# Side-chain changes in a minibinder against a Cyclobacteriaceae DUF1801 protein

The starting design is a helical minibinder of 76 residues that rests two of its helices against a DUF1801 domain-containing protein from a Cyclobacteriaceae bacterium. All structures and effects on binding come from a predictive model, and none is measured.

Target sequence: MRITKASTNAHVQNLKKNSRAIPLPLEETFSNLVGLLEPVQASFEIRVNNPQHYELWTTHIYRTFSQKARYKKGLMFASVIVFSKFVSFYFYPLYLNKELKNQLSDELKPFVGGESCFRFKKPDDIPHSELNRLISDGFAYYSGQGWIEEKS

Starting binder sequence: MISVKEILEKVEDPKEQLKPMVKDFVKDIAGDILSDDDIEKLADLITKFGQFKLIDKLDDMSREEIRKFVAKILNN

A model of the two together, with the target as the first chain:
């Protein structure tokens, strides 16, 4: 027995009437991108968390490290923002470390939207394994710089 | 009491790290019709005041509408 997707879609669209609705492909893309950040999330502060915008930042440890005064309110790690036609995945390690940028996989390159940003329009655009690796490499870079506060 | 300067510094500091992304979006939308100086000023305004919905509005405008809007908002 198979349940049709058409009847489920009608219910979902009725429930979304009260806001400027995010198109379903963009909503799913946003959710998938935020999900890819979950393995590293505990090491960061979530500073923005709503259906259209998610941001991870380093903690406010810079008050105790005077050599980092220019970033006194922390460093961004990632920002995921829903726009009307795409979801932006802004990954700050790419801005700071050109070697990470130079080693981008071929699967990610079509989605580059500038110096440090990817633009995805639907969930199937996301090369999950390659983006997972990039996030892990960016995390290792931040950790190696001493920007991640260790708990243990 | 928190001064206006302190409030602007707090908002400005966290959002300035997004400016490269905003600048790239403005360039993609209107880089062929805006000067580099106008792109920089517009990206700075969007970033400092968190006006990211303005990017969507610009993307929906015609090229003439963008030039007129930017001239007004940047007082050119």
């Amino acid at each position: 027995m198979r349940i049709t997707k058409a009847s489920t879609n009608a219910h979902v669209q009725n429930l979304k009437k009260n806001s400027r609705a995010i198109p379903l492909p963009l909503e799913e893309t946003f959710s998938n991108l935020v999900g890819l950040l979950e393995p590293v999330q505990a090491s960061f502060e979530i500073r923005v968390n709503n259906p259209q915008h998610y941001e991870l930042w380093t903690t406010h440890i810079y008050r105790t490290f005077s050599q980092k005064a220019r970033y006194k309110k922390g460093l961004m790690f990632a920002s995921v923002i829903v726009f009307s036609k795409f979801v932006s995945f802004y990954f700050y390690p790419l801005y700071l470390n050109k070697e990470l940028k130079n080693q981008l996989s071929d699967e990610l390159k079509p989605f580059v939207g500038g110096e440090s940003c990817f633009r995805f329009k639907k969930p199937d655009d996301i090369p999950h394994s390659e983006l997972n690796r990039l996030i892990s490499d960016g995390f290792a870079y931040y950790s190696g710089q001493g920007w991640i506060e260790e708990k243990s | 009491m928190i001064s206006v300067k302190e409030i602007l510094e707090k908002v400005e500091d966290p959002k300035e790290q997004l400016k490269p992304m905003v600048k790239d979006f403005v360039k993609d939308i209107a880089g062929d019709i805006l000067s580099d100086d106008d792109i920089e000023k517009l990206a700075d305004l969007i970033t400092k005041f968190g006006q990211f919905k303005l990017i969507d509005k610009l993307d929906d405008m015609s090229r003439e509408e963008i030039r007129k809007f930017v001239a007004k908002i940047l007082n050119n």

Binder helix 2 lies across the target's strands, with Pro14, Gln17 and Leu18 near target Trp57 and Met76, Met21 on target Ile81 and Tyr90, and Phe25 on target Phe83 and Phe86. Binder Asp28 forms a salt bridge with target Arg119. Helix 4 meets target Phe83, Ser84 and Lys85.

Every mutation is made in the binder. Each variant is built on, and compared with, the baseline, meaning the best design up to that point.

## 1. Asp59 to Tyr

Asp59, in helix 4, forms a salt bridge with target Lys85. With tyrosine in its place, binding is expected to increase, and the variant becomes the baseline. Tyr59 packs against target Phe86, and the binder shifts, bringing its Ile2 and Val11 onto the target. Aromatic packing may be worth more here than an ion pair that competes with water.

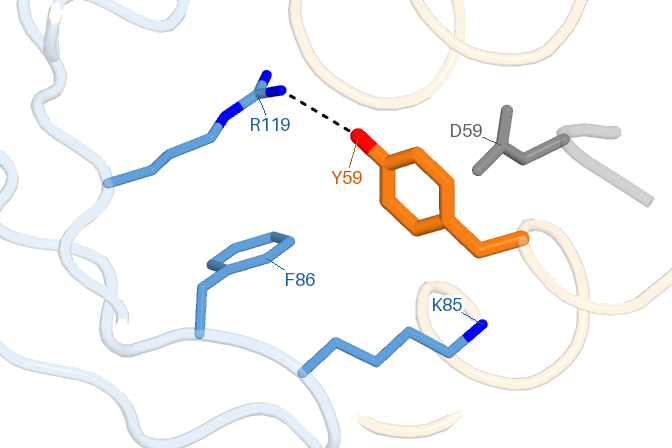
Asp59 to Tyr beside target Lys85, Phe86 and Arg119, with the old side chain gray, the new one orange and target residues blue. Each close-up shows one of several predicted models, with close polar atoms joined by dashes; some don't hold up in repeat predictions, and the text doesn't count them.

## 2. Ile7 to Ser

Ile7, in helix 1, lies against target Leu96 and Trp147. With serine, predicted binding comes out about equal to the baseline, which is kept. Ser7 has no lasting contact, but the binder moves and its Val11 and Gln17 find new partners, perhaps offsetting the loss.

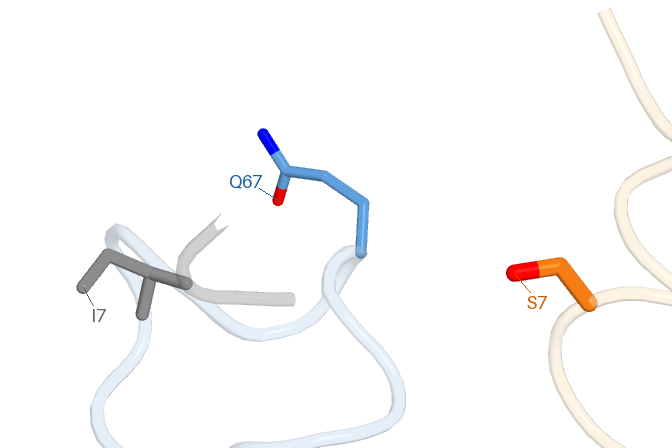
Ile7 to Ser near target Gln67, with the old binder laid onto the new pose.

## 3. Lys53 to Pro

Lys53, in helix 4, only grazes target Gln52 and Val82. The proline variant ties with the baseline on predicted affinity and is not adopted. Pro53 makes no persistent contact. Proline often disrupts helices, but is probably tolerated this near the start of one.

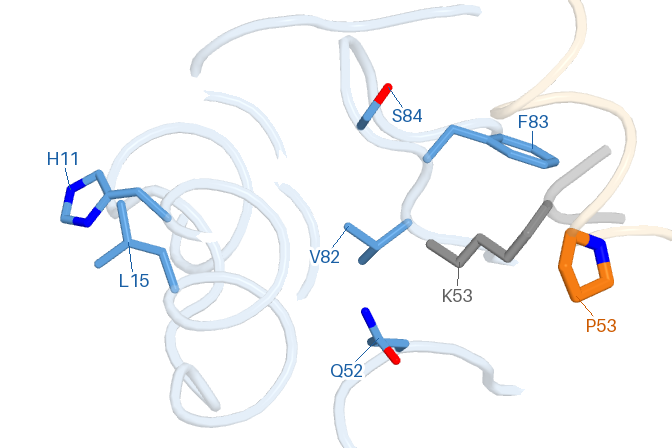
Lys53 to Pro, with target Gln52, Val82, Phe83 and Ser84 among the residues drawn.

## 4. Ile7 to Leu

Ile7, which touches target Leu96 and Trp147, is exchanged for its isomer. Modelled binding is essentially unaffected, so isoleucine stays. Leu7 keeps target Trp147 and trades Leu96 for Leu75. Taken with the serine result, this suggests that position 7 matters little.

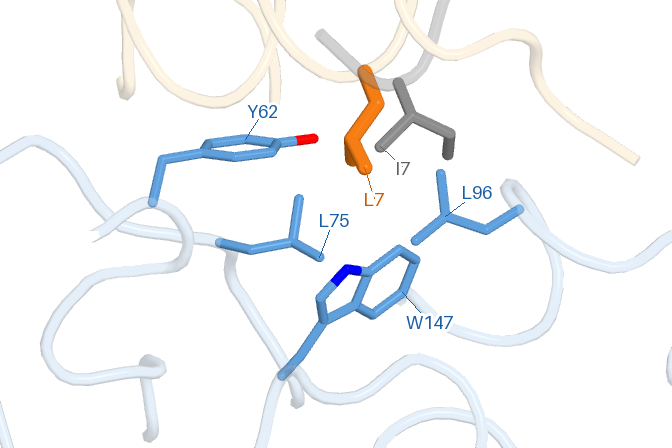
Ile7 to Leu among target Tyr62, Leu75, Leu96 and Trp147.

## 5. Lys10 to Ile, Met21 to Tyr and Phe25 to Leu

Lys10, in helix 1, contacts target Tyr92 and hydrogen-bonds to Tyr95. In helix 2, Met21 covers target Ile81 and Tyr90, while Phe25 meets target Phe83, Phe86 and Arg119. The three mutations are predicted to strongly disfavor complex formation and are discarded. The model cannot place this variant reliably. A rigid ring at 21 and a smaller side chain at 25 may fit the strands poorly, but no mutation can be singled out.

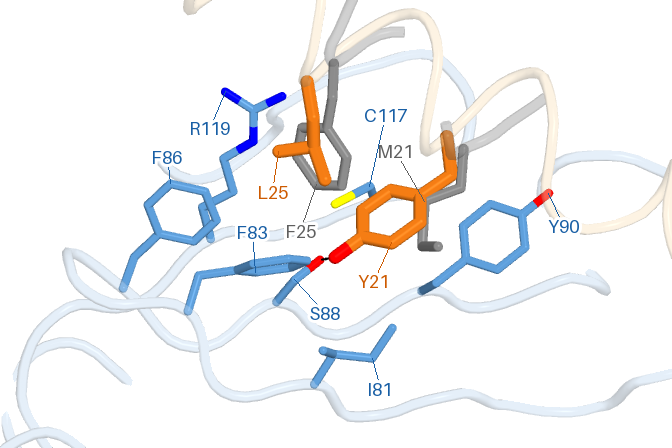
Met21 to Tyr and Phe25 to Leu, with target residues including Ile81, Phe83, Phe86 and Tyr90.

## 6. Leu8 to His, Lys10 to Arg and Met21 to Asp

Leu8, in helix 1, touches target Tyr62, Lys10 meets target Tyr92 and Tyr95, and Met21 rests on target Ile81 and Tyr90. This set is computed to underperform the baseline by a wide margin and is dropped. Again no dependable binding mode emerges. Burying a charge at 21 against a hydrophobic surface is a plausible cause, although the other mutations may contribute.

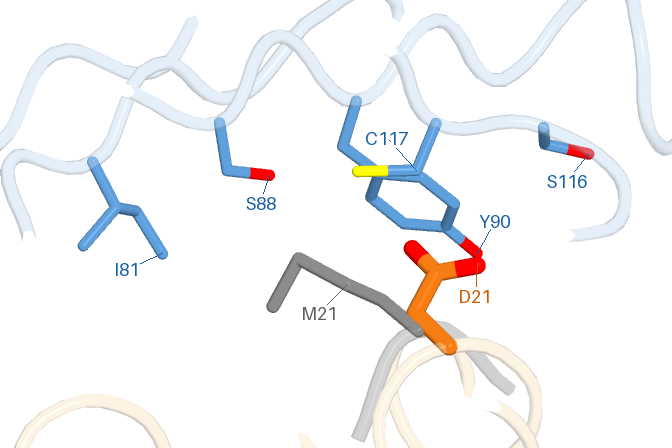
Met21 to Asp near target Ile81, Ser88, Tyr90 and Cys117, with the variant laid onto the earlier pose.

## 7. Leu8 to Ala

Here Leu8, the neighbor of target Tyr62, is changed alone. Binding is expected to stay level, and the baseline stands. Ala8 makes no stable contact, so the leucine's packing appears dispensable.

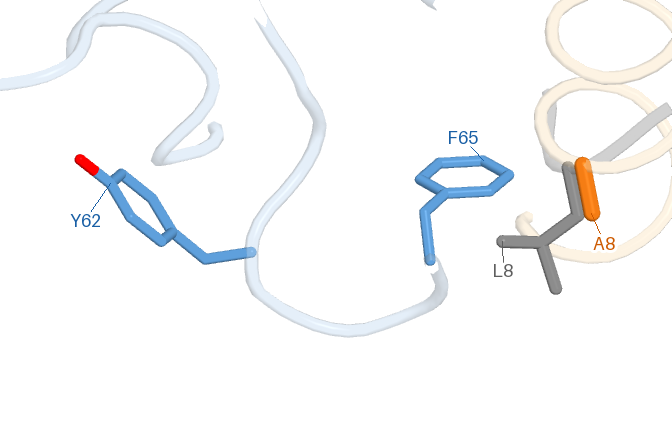
Leu8 to Ala beside target Tyr62 and Phe65.

## 8. Leu74 to Val

Leu74, in helix 5, has no regular contact with the target. With valine, computed binding comes out about the same, and leucine is retained. Val74 also stays off the interface. Elsewhere, binder Val11 gains a backbone hydrogen bond to target Gly74 and binder Ile2 leaves target Leu96, with no evident net effect.

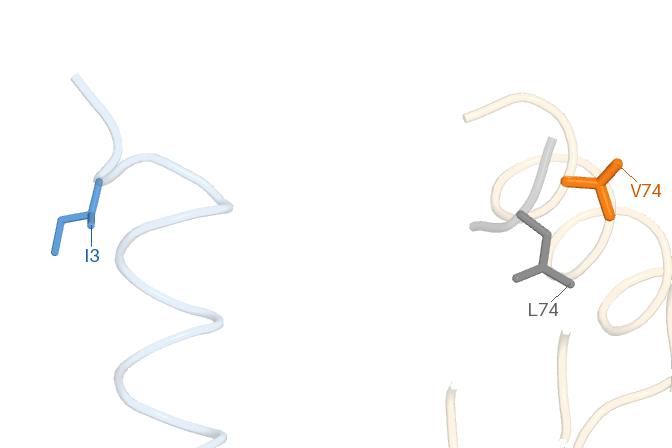
Leu74 to Val, with target Ile3.

## 9. Phe49 to Ile, Leu54 to Asn and Asp56 to Glu

Phe49 (helix 3) and Leu54 (helix 4) do not engage the target, whereas Asp56 (helix 4) touches target Phe83 and hydrogen-bonds to the backbone and side chain of Ser84. The variant loses on predicted affinity and is set aside. The binder docks differently, with none of the three new residues in steady contact. Glutamate may be too long for the bonds to Ser84, or the other mutations may disturb the binder's own packing.

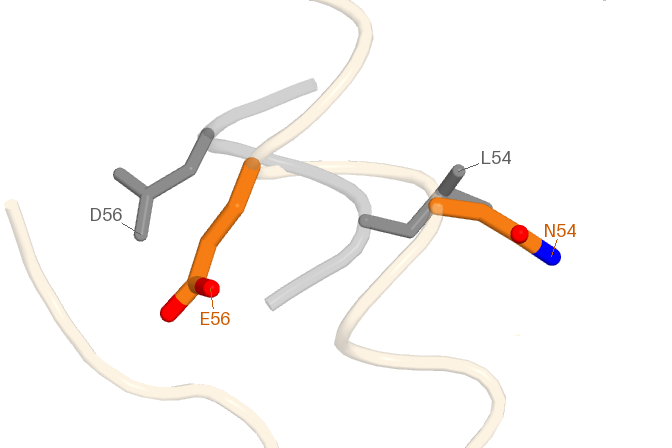
Asp56 to Glu and Leu54 to Asn, with the old binder laid onto the new pose and no target residue close enough to draw.

## 10. Pro20 to Phe

Pro20, within helix 2, sits against target Tyr95. With phenylalanine, predicted binding is much better, and this variant becomes the baseline. Phe20 contacts both target Tyr92 and Tyr95. The pose adjusts, so that binder Met21 also reaches target Met76 and Ser79 and binder Asp24 meets target Tyr90, while a few other contacts lapse. The gain probably reflects aromatic packing, and perhaps the removal of a proline from mid-helix.

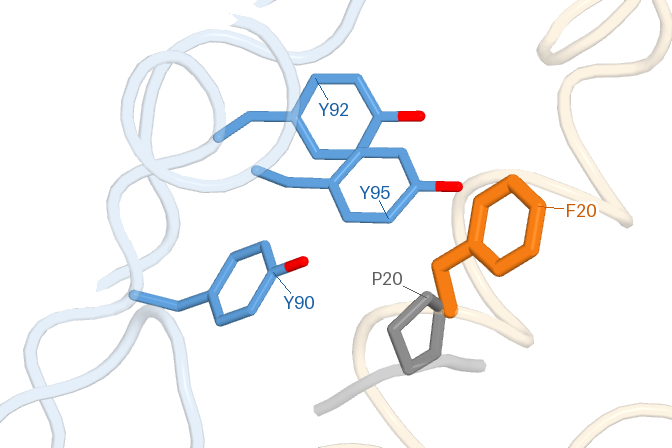
Pro20 to Phe beside target Tyr90, Tyr92 and Tyr95.

## 11. Phe25 to Ile, Gln51 to Ile and Asp56 to Asn

Phe25 now covers target Ile81, Phe83, Ser88 and Cys117. Gln51 lies in a loop without a target partner, and Asp56 bonds to target Ser84. In the model this combination strongly disfavors the complex, so it is not kept. Asn56 preserves the aspartate's contacts and Ile51 makes none, but Ile25 retains only target Phe83. Binder Met21 and Asp24 also lose packing as the pose moves. The contacts point to position 25, though this variant cannot isolate it.

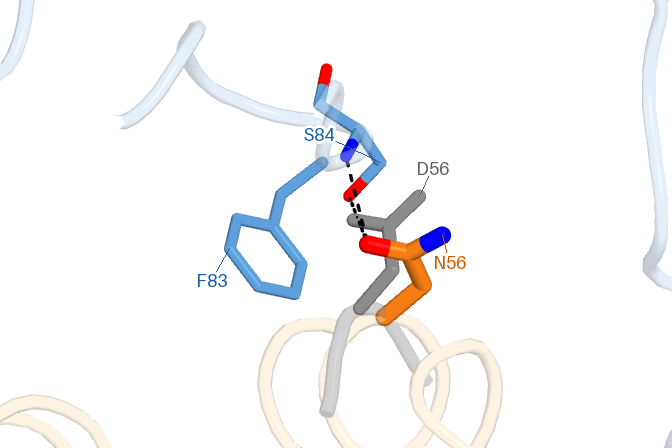
Asp56 to Asn beside target Phe83 and Ser84, with the old binder laid onto the new pose.

## 12. Tyr59 to Leu

Tyr59 at this stage spans target Phe83 and Phe86. Leucine is predicted to underperform it badly, and tyrosine remains. Leu59 reaches only Phe86. Binder Asp24 also loses a hydrogen bond to the target Cys117 backbone, and binder Lys27 its salt bridge with target Glu115. As tyrosine outdoes both aspartate and leucine, the site seems to need a large ring rather than hydrophobicity alone.

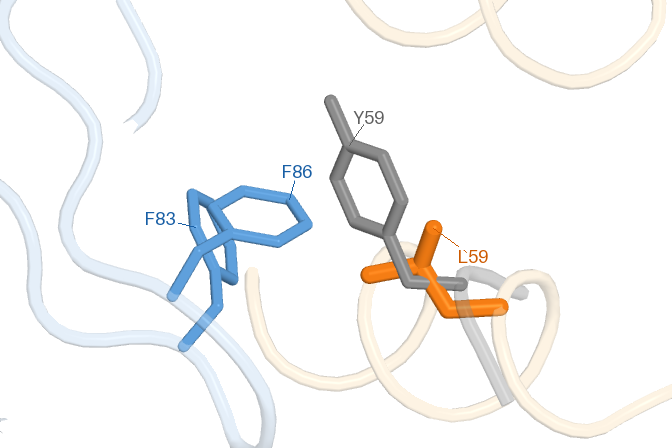
Tyr59 to Leu against target Phe83 and Phe86.

## 13. Met21 to Val, Ile55 to Arg and Arg63 to Glu

Met21 contacts target Met76, Ser79, Ile81 and Tyr90, Ile55 in helix 4 rests on target Phe83, and Arg63 in helix 5 is off the interface. Binding is expected to decrease, and the baseline is unchanged. The binder takes another pose, with Val21 on target Tyr90, Tyr92 and Tyr95, Arg55 paired with target Glu55, and Glu63 unengaged. The new salt bridge apparently fails to repay the lost hydrophobic fit, but the mutations' shares are unresolved.

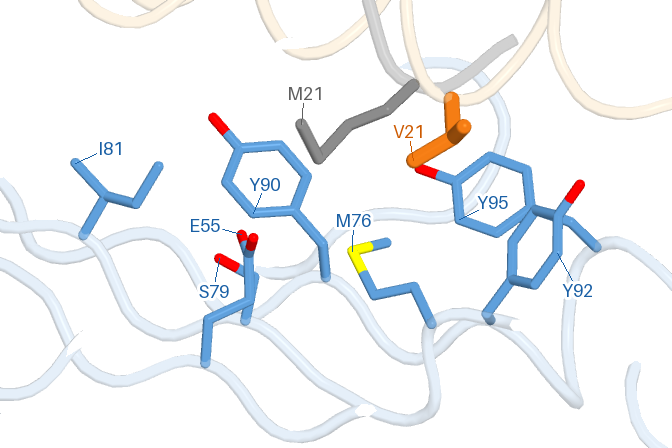
Met21 to Val, with target residues including Met76, Ile81, Tyr90, Tyr92 and Tyr95.

## 14. Glu12 to Tyr, Leu18 to Lys and Phe49 to Tyr

Glu12, in helix 1, just brushes target Lys73, Leu18 in helix 2 lies on target Trp57, and Phe49 has no target partner. With these mutations, predicted binding comes out stronger, and all three enter the baseline. Tyr12 nestles among target Tyr62, Leu75 and Trp147, with a backbone hydrogen bond to Tyr62. Lys18 keeps the Trp57 contact and adds a salt bridge to target Glu55, as suits a long aliphatic chain with a charged tip. Tyr49 remains unengaged, and binder Glu9 newly reaches target Thr64 and Phe65. Positions 12 and 18 are the likely contributors, though neither is tested alone.

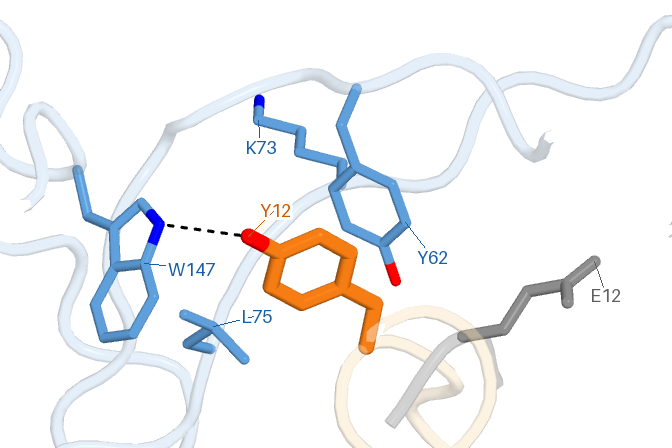
Glu12 to Tyr among target Tyr62, Lys73, Leu75 and Trp147.

## 15. Phe25 to Ile

Phe25, seated on target Ile81, Phe83, Ser88 and Cys117, is now the only residue changed. The variant loses heavily on modelled affinity and is rejected. Ile25 holds only Phe83, and the binder shifts. A short, branched side chain seemingly cannot fill this site, which could be enough to explain variant 11.

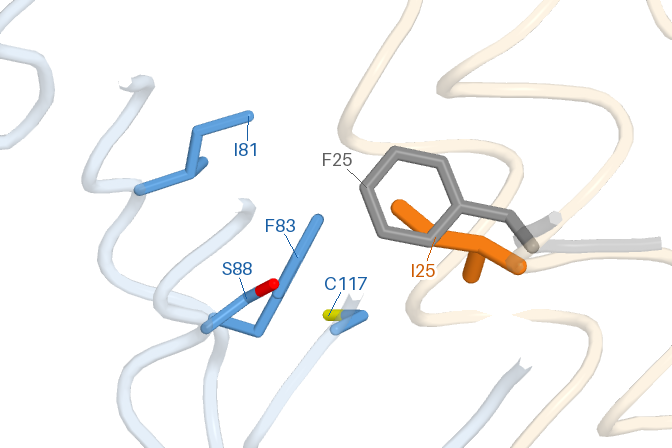
Phe25 to Ile against target Ile81, Phe83, Ser88 and Cys117.

## 16. Lys5 to Phe

Lys5, in helix 1, leans on target Phe65. Under phenylalanine, predicted binding is about unchanged, so lysine stays. Phe5 touches the same residue and nothing more, suggesting that a ring adds little at this edge of the interface.

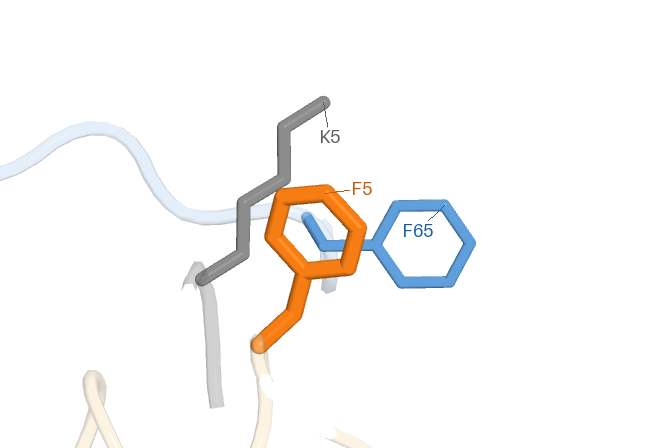
Lys5 to Phe beside target Phe65.

## 17. Asp13 to Ser

Asp13, in the loop before helix 2, forms a salt bridge with target Lys72 and a backbone hydrogen bond to target Tyr62. Serine seems to leave modelled complex formation unaffected and is not carried forward. Ser13 keeps neither interaction, and in the shifted pose binder Glu9 leaves target Thr64 and Phe65 while binder Pro14 meets target Lys73. The lost contacts are probably peripheral and worth little.

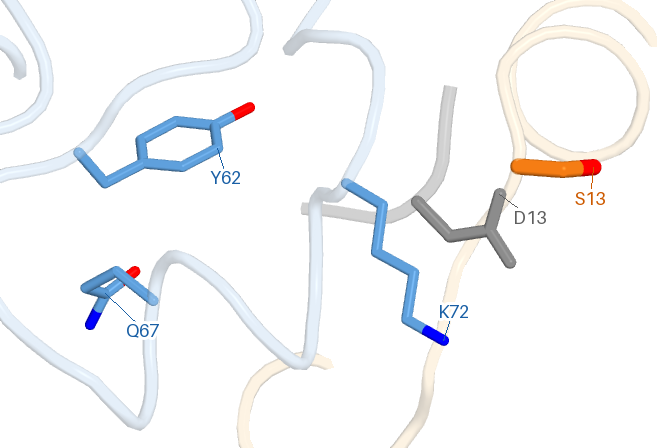
Asp13 to Ser near target Tyr62, Gln67 and Lys72.

## 18. Ile55 to Met

Ile55 presses against target Phe83. The methionine variant is computed to fall far below the baseline, so isoleucine is kept. Met55 still touches Phe83. Binder Glu9 loses contacts, but it also does so at no apparent cost in variant 17, so the contacts do not explain the drop. The compact shape of isoleucine may matter.

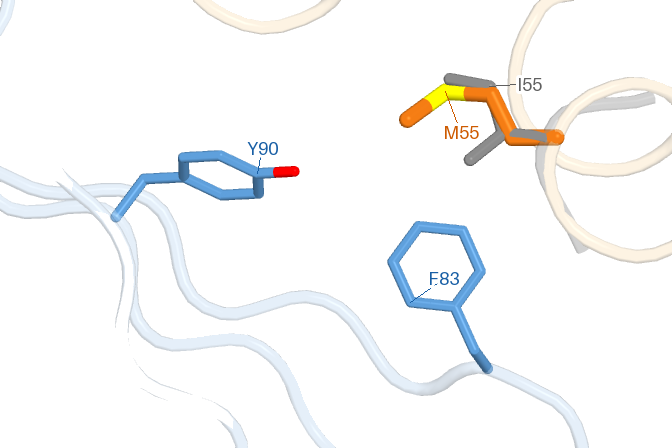
Ile55 to Met beside target Phe83 and Tyr90.

## 19. Ile73 to Leu

Ile73, in helix 5, lies away from the target. With leucine, binding is expected to stay level, and the baseline is retained. Leu73 likewise has no target partner. Binder Glu9 again loses contacts with the loop around target Phe65, supporting the view that they are optional.

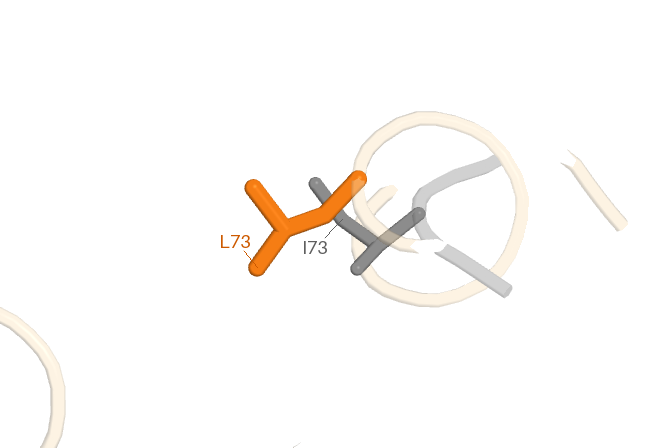
Ile73 to Leu, with no target residue close enough to draw.

## The best design and what the target favors

The best design is variant 14, which carries Glu12 to Tyr, Leu18 to Lys, Pro20 to Phe, Phe49 to Tyr and Asp59 to Tyr. Its interface is modelled with confidence, and it is predicted to bind far better than the starting design.

Final binder sequence: MISVKEILEKVYDPKEQKKFMVKDFVKDIAGDILSDDDIEKLADLITKYGQFKLIDKLYDMSREEIRKFVAKILNN

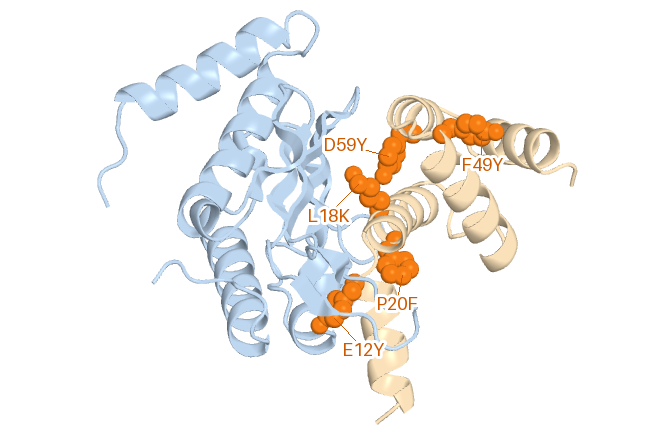
The final complex, with the target pale blue, the binder pale orange and side chains that differ from the start as orange spheres.

The predictions favor a binder that covers the target's aromatic and hydrophobic surface through helices 2 and 4. Single mutations support phenylalanine at 20 against target Tyr92 and Tyr95, phenylalanine at 25 over target Ile81 and Phe83, isoleucine at 55 on target Phe83, and tyrosine at 59 across target Phe83 and Phe86.

With evidence only from combined mutations, they also favor a flexible methionine at 21 over target Ile81 and Tyr90, tyrosine at 12 near target Trp147, lysine at 18 beside target Glu55, and a short polar residue at 56 bonded to target Ser84. Binder Gln17, Asp24 and Asp28 add hydrogen bonds to the target's backbone or a salt bridge to its Arg119, but their importance is untested.

Positions 5, 7, 8, 13, 53, 73 and 74 tolerate the single mutations tried, without predicted gain. The modelled results argue against smaller aliphatic side chains at 25 and 59, proline at 20, methionine at 55 and, less certainly, charges at 21 or 55.